# Fitting a nanobody to ribosomal protein bS16

This site posed a problem of mixed chemistry: a binder had to cover greasy leucine, isoleucine and valine side chains while also satisfying backbone groups and accommodating nearby glutamates. The target was small ribosomal subunit protein bS16 from Actinomycetota, and the binder was a 115-residue nanobody. All structures and binding changes were computed from models of the interface, and none was measured.

Target sequence: MSVKLRLTRVGKTKQPHYRIVAADTRSARDGRFLEIVGNYHPQSEPSALTVDNEKAMKWLKQGALPSDRVKKLLEISGVWAEFTASKKSK

Starting nanobody: QVQLVESGGGLVQAGGSLRLSCAASGFTGIIYYIAWYRQAPGKEREWVAAIYSSDGSIKYADSVKGRFTISRDNAKNTVYLQMNSLKPEDTAVYYCYVGTMRPYWGQGTQVTVSA

Structure prediction before any mutation:
């Protein structure tokens, strides 16, 4: 099973809200996902990001591939740096 | 103006201790992540320790667990790295990193551990 970490839009009109989700690569992009690992509200003031570090790390260690946008969010939250460091220790 | 100023580096004998400070000012917006990195001559920059602001959790690289302690003083906007039982392989420039939507790096402080 191949898993990706991607954004799924849940807001409508001019108030976009996103979930960061783990999803099977074979699944349709229509919103089926395995687990929510975070939320991103780019238009809140200030812009808000939440990442469940344990869940995100779990999927990354299993080989999940983040989209470019998700990778940037994981870099901001620190999870990417921790993941990269864990790979070097092995 | 956003500023990160590291201090507390120096020369110490193996087995000794140092306390690094990173004083932060001028930040606006949410801080998600605060970390220390280090870079030895000829090596890539290495993640050392971090505080995640979301839940306050603290993580360490395996090479420093049990010897280093990261902490934060919110009243002073300062992050610390207490380094005990120092080894020559801890010799490096230590950098403070603050994760916001626009991340910031400090300029670094040199730590040298003699045998």
């Amino acid at each position: 099973m191949s898993v990706k970490l991607r954004l799924t839009r849940v807001g409508k009109t001019k108030q976009p809200h996103y979930r960061i989700v783990a999803a099977d690569t074979r699944s349709a992009r229509d919103g089926r996902f395995l687990e929510i690992v975070g939320n991103y509200h780019p238009q809140s003031e200030p812009s808000a990001l939440t990442v469940d570090n344990e869940k995100a790390m779990k999927w990354l260690k299993q080989g999940a591939l983040p989209s470019d946008r998700v990778k940037k969010l994981l870099e901001i939250s620190g999870v990417w740096a921790e993941f990269t460091a864990s790979k070097k220790s092995k | 103006q956003v500023q990160l100023v590291e201090s507390g580096g120096g020369l110490v004998q193996a087995g000794g201790s140092l306390r690094l400070s990173c004083a932060a000012s001028g930040f606006t917006g949410i801080i998600y992540y605060i970390a220390w990195y280090r870079q030895a001559p000829g090596k890539e920059r290495e993640w050392v320790a971090a505080i995640y602001s979301s839940d306050g959790s603290i993580k360490y690289a395996d090479s420093v667990k049990g010897r280093f302690t990261i902490s934060r003083d919110n009243a002073k906007n300062t992050v610390y790295l207490q380094m005990n039982s120092l080894k020559p392989e801890d010799t490096a420039v230590y950098y403070c990193y603050v994760g916001t939507m626009r991340p910031y790096w400090g300029q670094g402080t040199q730590v040298t551990v003699s045998a």

Residues were numbered sequentially along each chain, without an antibody numbering scheme. Every mutation was in the nanobody, and each mutant was compared with the parent, the best design up to that point.

## 1. Positions 52 and 54

Changing tyrosine 52 to threonine and serine 54 to leucine, both in the CDR2 loop, had a strongly negative predicted effect. Tyr52 had rested against target Asn53, Ser77, Gly78, Val79 and Glu82, hydrogen bonding to Glu82 and the Gly78 backbone. Ser54 had only grazed target Val51 and Asn53. The mutant could not be placed reliably. Threonine probably lacked tyrosine's reach, although leucine may have shared the blame.

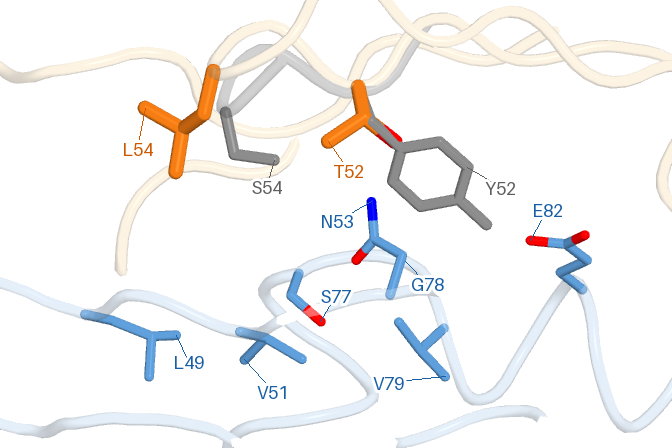
Tyrosine 52 to threonine and serine 54 to leucine, overlaid on the parent's pose near target Asn53, Gly78 and Glu82, with old side chains gray, new ones orange and target residues blue. These views use one predicted model apiece and draw its polar contacts as dashes; the text counts only contacts that most of the models share.

## 2. Positions 30, 57 and 100

Isoleucine 30 to valine, serine 57 to asparagine and threonine 100 to isoleucine together gave a large negative predicted effect. In CDR1, Ile30 had leaned on target Pro46, while Ser57 in CDR2 and Thr100 in CDR3 had brushed target Asn53 and Ile76, respectively. No dependable pose emerged, and these modest contacts did not explain why.

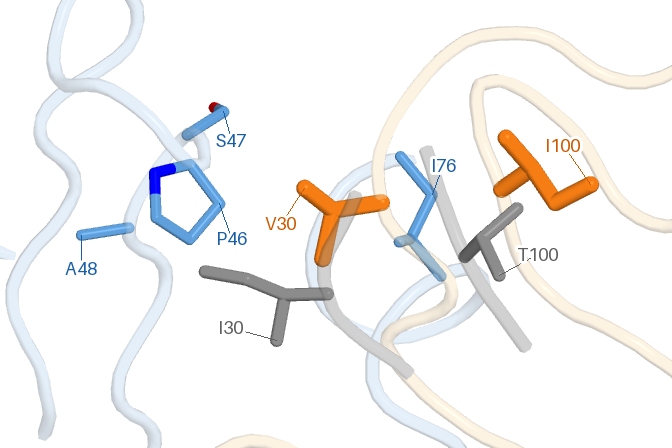
Isoleucine 30 to valine and threonine 100 to isoleucine, with target Pro46, Ser47 and Ile76.

## 3. Positions 32 and 99

With tyrosine 32 to leucine and glycine 99 to aspartate, the predicted effect was sharply negative. Tyr32 in CDR1 had covered target Leu49 and Ile76 and hydrogen bonded to the backbone of Ser47 and Leu49. Gly99 in CDR3 had scarcely met target Ile76. The mutant's position was uncertain; losing the polar ring or putting an acid near target Glu75 could each have hurt.

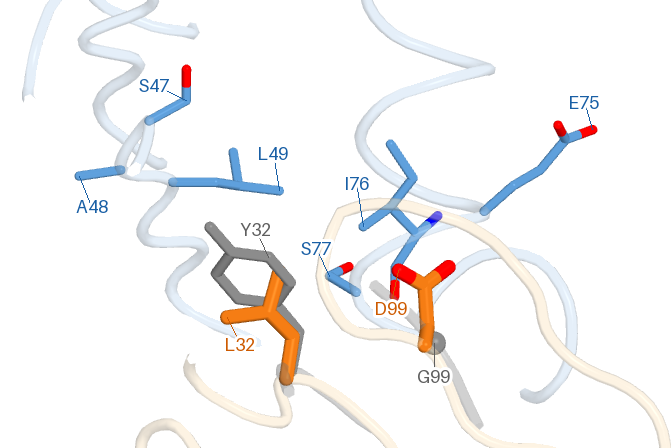
Tyrosine 32 to leucine and glycine 99 to aspartate, overlaid on the parent's pose beside target Leu49, Glu75 and Ile76.

## 4. Positions 32 and 55

Tyrosine 32 to phenylalanine, paired with aspartate 55 to glutamate, also had a strongly negative predicted effect. Phenylalanine kept the ring but lacked the hydroxyl, the likely link to the target backbone. No trustworthy pose was found, and lengthening Asp55, a CDR2 residue at the edge of target Asn53, could also have contributed.

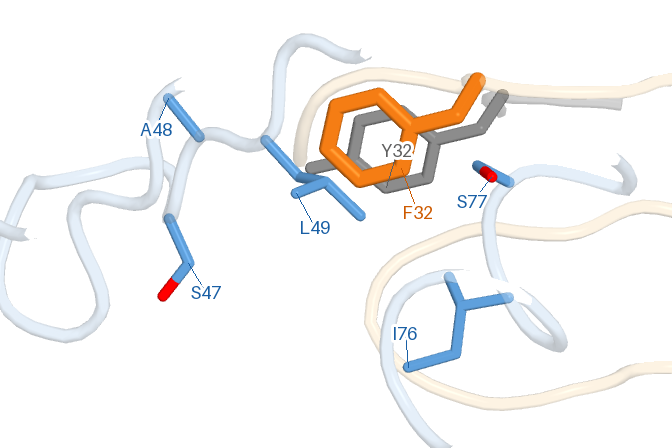
Tyrosine 32 to phenylalanine beside target Ser47, Leu49 and Ile76.

## 5. Position 99

Mutating glycine 99 to arginine had a positive predicted effect. Where glycine had hardly reached target Ile76, arginine packed against it. The nanobody's Met101 also gained contact with Ile76, giving up target Tyr40 and Leu49. Arginine's long hydrocarbon stem plausibly covered the isoleucine while its positive tip suited nearby target Glu75, although no salt bridge appeared. This mutant became the parent.

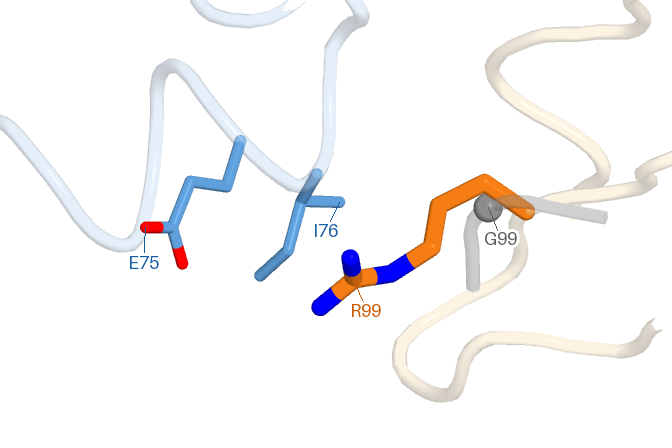
Glycine 99 to arginine beside target Glu75 and Ile76.

## 6. Positions 58, 99 and 100

The predicted effect of isoleucine 58 to threonine, arginine 99 to glycine and threonine 100 to serine was heavily negative. Ile58 in CDR2 had made no lasting target contact, whereas the other two mutations trimmed residues facing target Ile76. The mutant had no reliable pose. Since the starting design had managed one with Gly99, the reversion was probably only part of the cause.

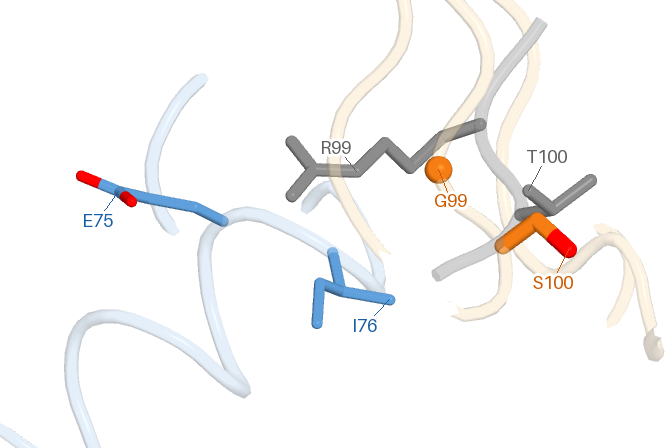
Arginine 99 to glycine and threonine 100 to serine, with target Glu75 and Ile76.

## 7. Position 54

Serine 54 to aspartate had a negative predicted effect. Aspartate skimmed target Val51 and Asn53 just as serine had, but the nanobody's Tyr52 lost its packing against target Asn53, Ser77 and Val79. A new contact between framework Asp62 and target Ser89 did not compensate. Repulsion from target Asp52 may have nudged CDR2 out of place.

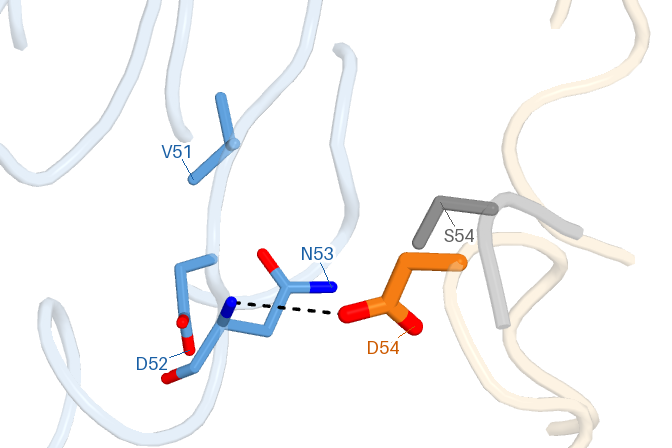
Serine 54 to aspartate near target Val51, Asp52 and Asn53.

## 8. Position 99

For arginine 99 to aspartate, the predicted effect was steeply negative. The long side chain that had rested on target Ile76 became a short acid, and the model could not settle on a pose. Lost packing and a like charge near target Glu75 were both plausible causes.

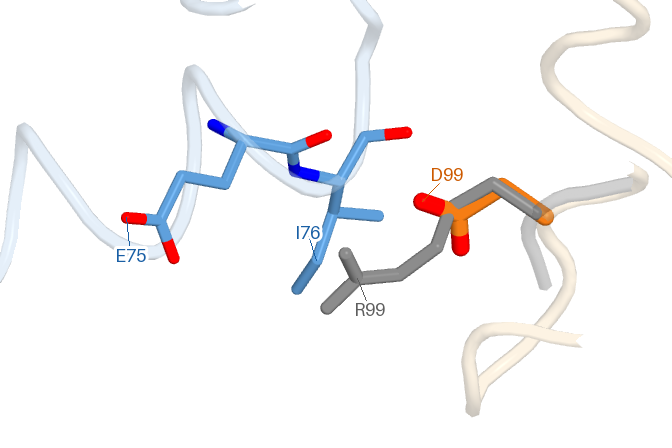
Arginine 99 to aspartate, overlaid on the parent's pose near target Glu75 and Ile76.

## 9. Positions 54, 99 and 101

Combining serine 54 to glutamate, arginine 99 to glycine and methionine 101 to leucine produced a large negative predicted effect. The nanobody's Glu54 lay close to target Asp52, pairing two negative charges. Gly99 retained only a glancing contact with target Ile76, and Leu101 traded Ile76 for Tyr40 while keeping Ser47. The nanobody's Tyr52 also left target Val79. Repulsion and weaker coverage of Ile76 probably added up.

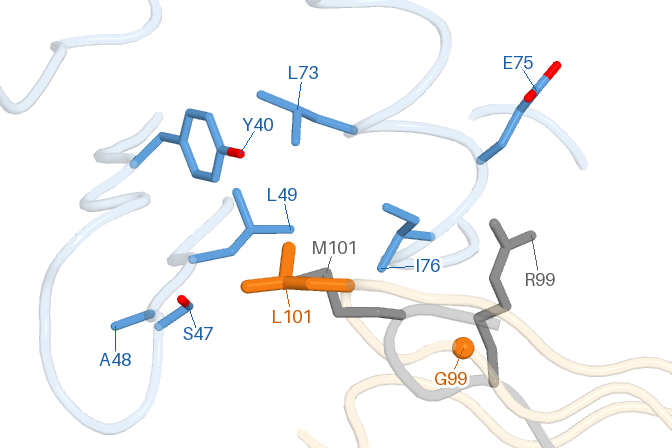
Methionine 101 to leucine and arginine 99 to glycine, with target Tyr40, Ser47 and Ile76.

## 10. Position 32

Changing tyrosine 32 to glycine had a strongly negative predicted effect. It removed the ring that had covered target Leu49 and Ile76, along with its hydroxyl, and left no credible pose. This single mutation showed that the modelled interface depended on Tyr32, consistent with the leucine and phenylalanine mutants.

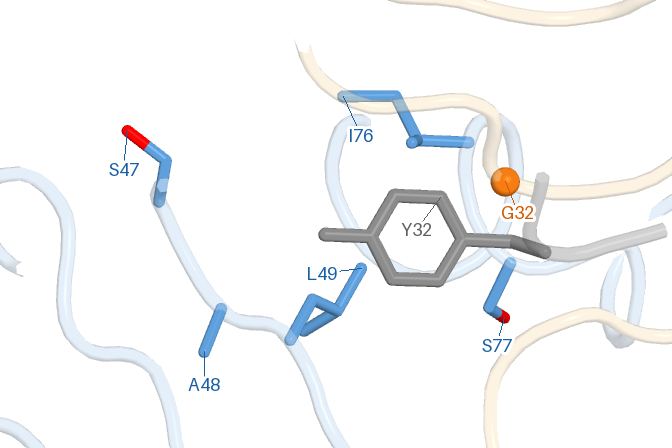
Tyrosine 32 to glycine beside target Ser47, Leu49 and Ile76.

## 11. Positions 54 and 99

Serine 54 to tyrosine with arginine 99 to isoleucine gave a severely negative predicted effect. The mutant could not be positioned with confidence. Tyrosine may have crowded the margin by target Val51 and Asn53, while isoleucine, though greasy enough for target Ile76, lacked arginine's length and charge. Their contributions could not be separated.

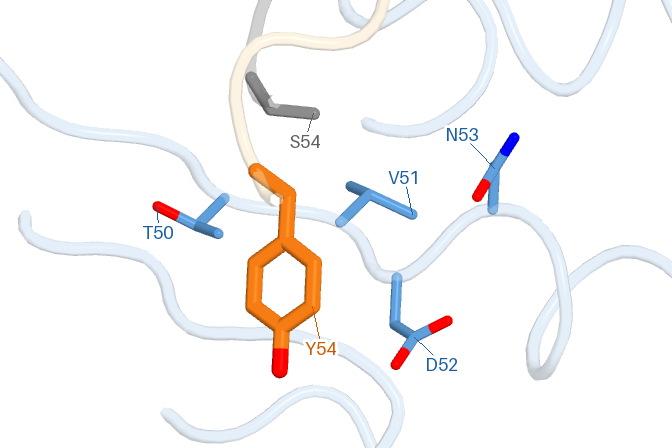
Serine 54 to tyrosine near target Val51, Asp52 and Asn53.

## 12. Positions 34, 57 and 99

When isoleucine 34 to leucine joined serine 57 to lysine and arginine 99 to glycine, the predicted effect was strongly negative. Position 34 in CDR1 made no stable target contact either way, and Lys57 gained a salt bridge to target Glu54. However, Gly99 only brushed target Ile76, and the nanobody's Met101 moved from Ile76 back to Tyr40 and Leu49. The new ion pair apparently could not offset the other changes.

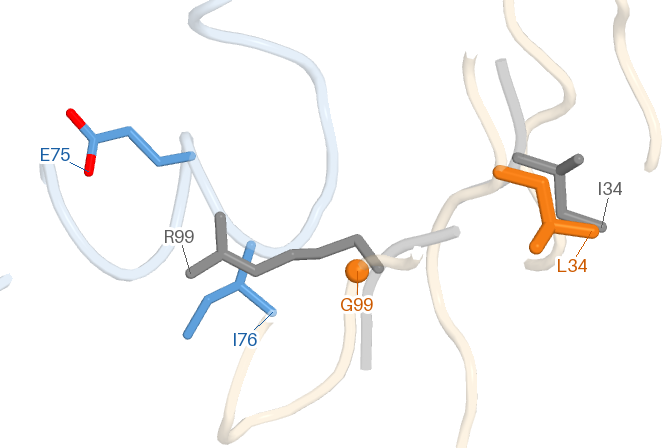
Arginine 99 to glycine and isoleucine 34 to leucine, with target Glu75 and Ile76.

## 13. Positions 30 and 33

Isoleucine 30 to serine and tyrosine 33 to asparagine together had a positive predicted effect. Ser30 exchanged packing on target Pro46 for a hydrogen bond to the Ser47 backbone. Asn33 still lay against target Ser77 and Gly78, as the larger ring had. Framework Trp47 and Asp62 gained contact with target Ala81 and Ser89, while Met101 lost target Ser47. Small polar groups seemed to suit these CDR1 positions, though neither mutation was tested alone. Both entered the parent.

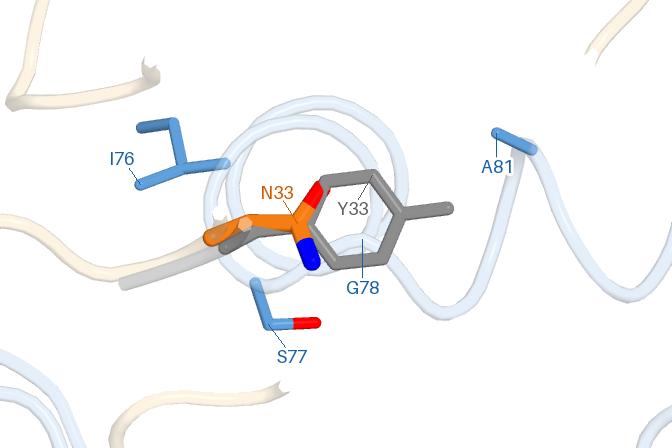
Tyrosine 33 to asparagine beside target Ser77 and Gly78.

## 14. Positions 33, 52 and 54

A large negative predicted effect followed asparagine 33 to leucine, tyrosine 52 to isoleucine and serine 54 to aspartate. No convincing pose remained. Leucine put a purely greasy side chain by target Ser77 and Gly78, and isoleucine could not supply tyrosine's hydroxyl near target Gly78 and Glu82. Aspartate had already been unfavorable alone, so all three were suspects.

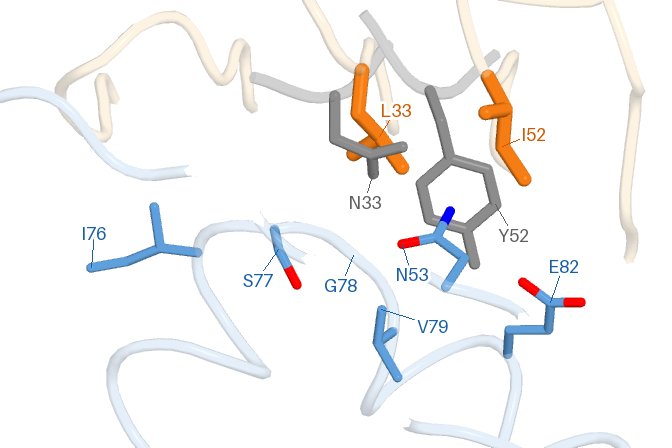
Tyrosine 52 to isoleucine and asparagine 33 to leucine, with target Ser77, Gly78, Val79 and Glu82.

## 15. Position 100

The predicted effect of threonine 100 to valine was strongly negative. Thr100 had made only fleeting contact with target Ile76, yet exchanging its hydroxyl for a methyl left the pose unresolved. The contacts offered no explanation. Threonine may have shaped CDR3 through both its hydroxyl and its branching, which would also fit the isoleucine and serine mutants.

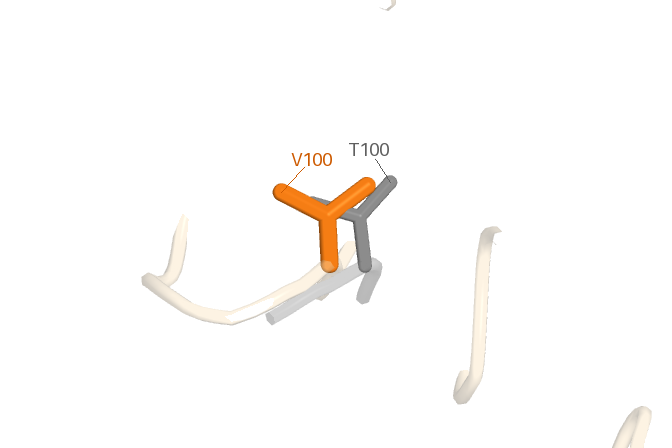
Threonine 100 to valine, with no target residue near enough to draw.

## 16. Positions 34, 55 and 97

Isoleucine 34 to leucine, aspartate 55 to asparagine and tyrosine 97 to histidine had a positive predicted effect. Asn55 hydrogen bonded to target Asn53, which aspartate had merely grazed. Leu34 made no lasting target contact, and His97 in CDR3 gave up tyrosine's faint touch on target Glu75. Further hydrogen bonds linked the nanobody's Ser57 to target Asn53, and its Asn33 and Arg99 to the backbone of target Ser77 and Glu75, respectively. A neutral amide may have suited this acidic neighborhood, but the credit belonged to the trio, and all three were kept.

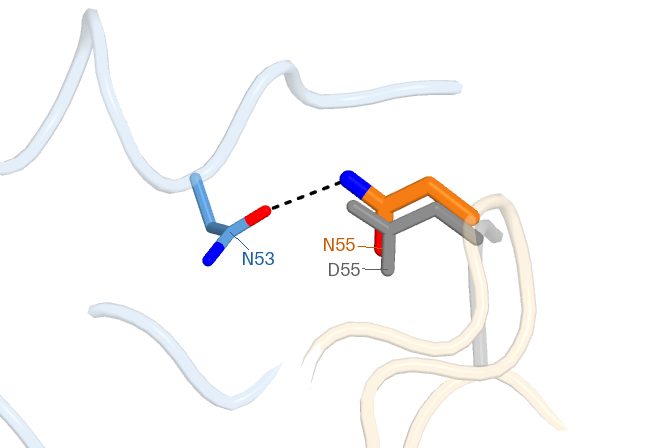
Aspartate 55 to asparagine beside target Asn53.

## What this target wanted

Mutant 16 was the best overall, with a confidently modelled interface and far better predicted binding than the start. It carried Ser30, Asn33, Leu34, Asn55, His97 and Arg99.

Final nanobody: QVQLVESGGGLVQAGGSLRLSCAASGFTGSIYNLAWYRQAPGKEREWVAAIYSSNGSIKYADSVKGRFTISRDNAKNTVYLQMNSLKPEDTAVYYCHVRTMRPYWGQGTQVTVSA

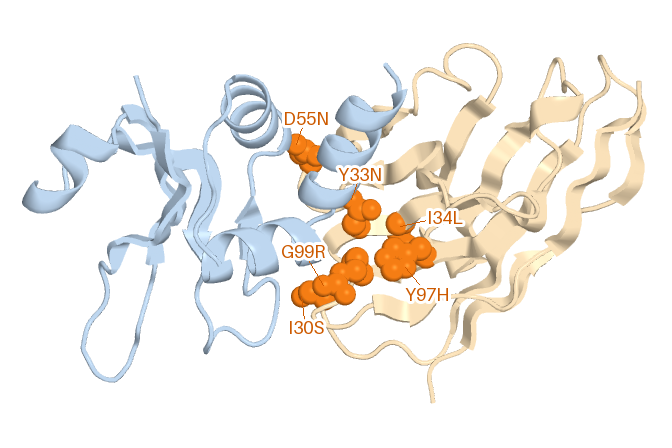
The final complex, with the target pale blue, the nanobody pale orange and side chains that differ from the start as orange spheres.

The predictions favored two nanobody tyrosines combining packing with hydrogen bonding. Tyr32 covered target Leu49 and Ile76 and finally bonded to the Ala48 backbone, while Tyr52 lay over target Asn53, Gly78 and Val79 and bonded to Gly78 and Glu82. Long side chains, the nanobody's Arg99 and Met101, completed the coverage of target Ile76.

Around this core, they favored small, neutral polar residues: Ser30 and Asn33 for the target backbone, and Asn55 and Ser57 for target Asn53. Contacts that were never varied included framework Trp47 on target Glu82 and Ala85, and salt bridges from the nanobody's Glu44 and Lys59 to target Lys88 and Glu54.

They disfavored acids at nanobody positions 54 and 99, shortening Arg99, and replacing Tyr32 or Thr100. Mutants with a bulky residue at 54 or without Tyr52 also fared poorly, though only ever in combination with other mutations.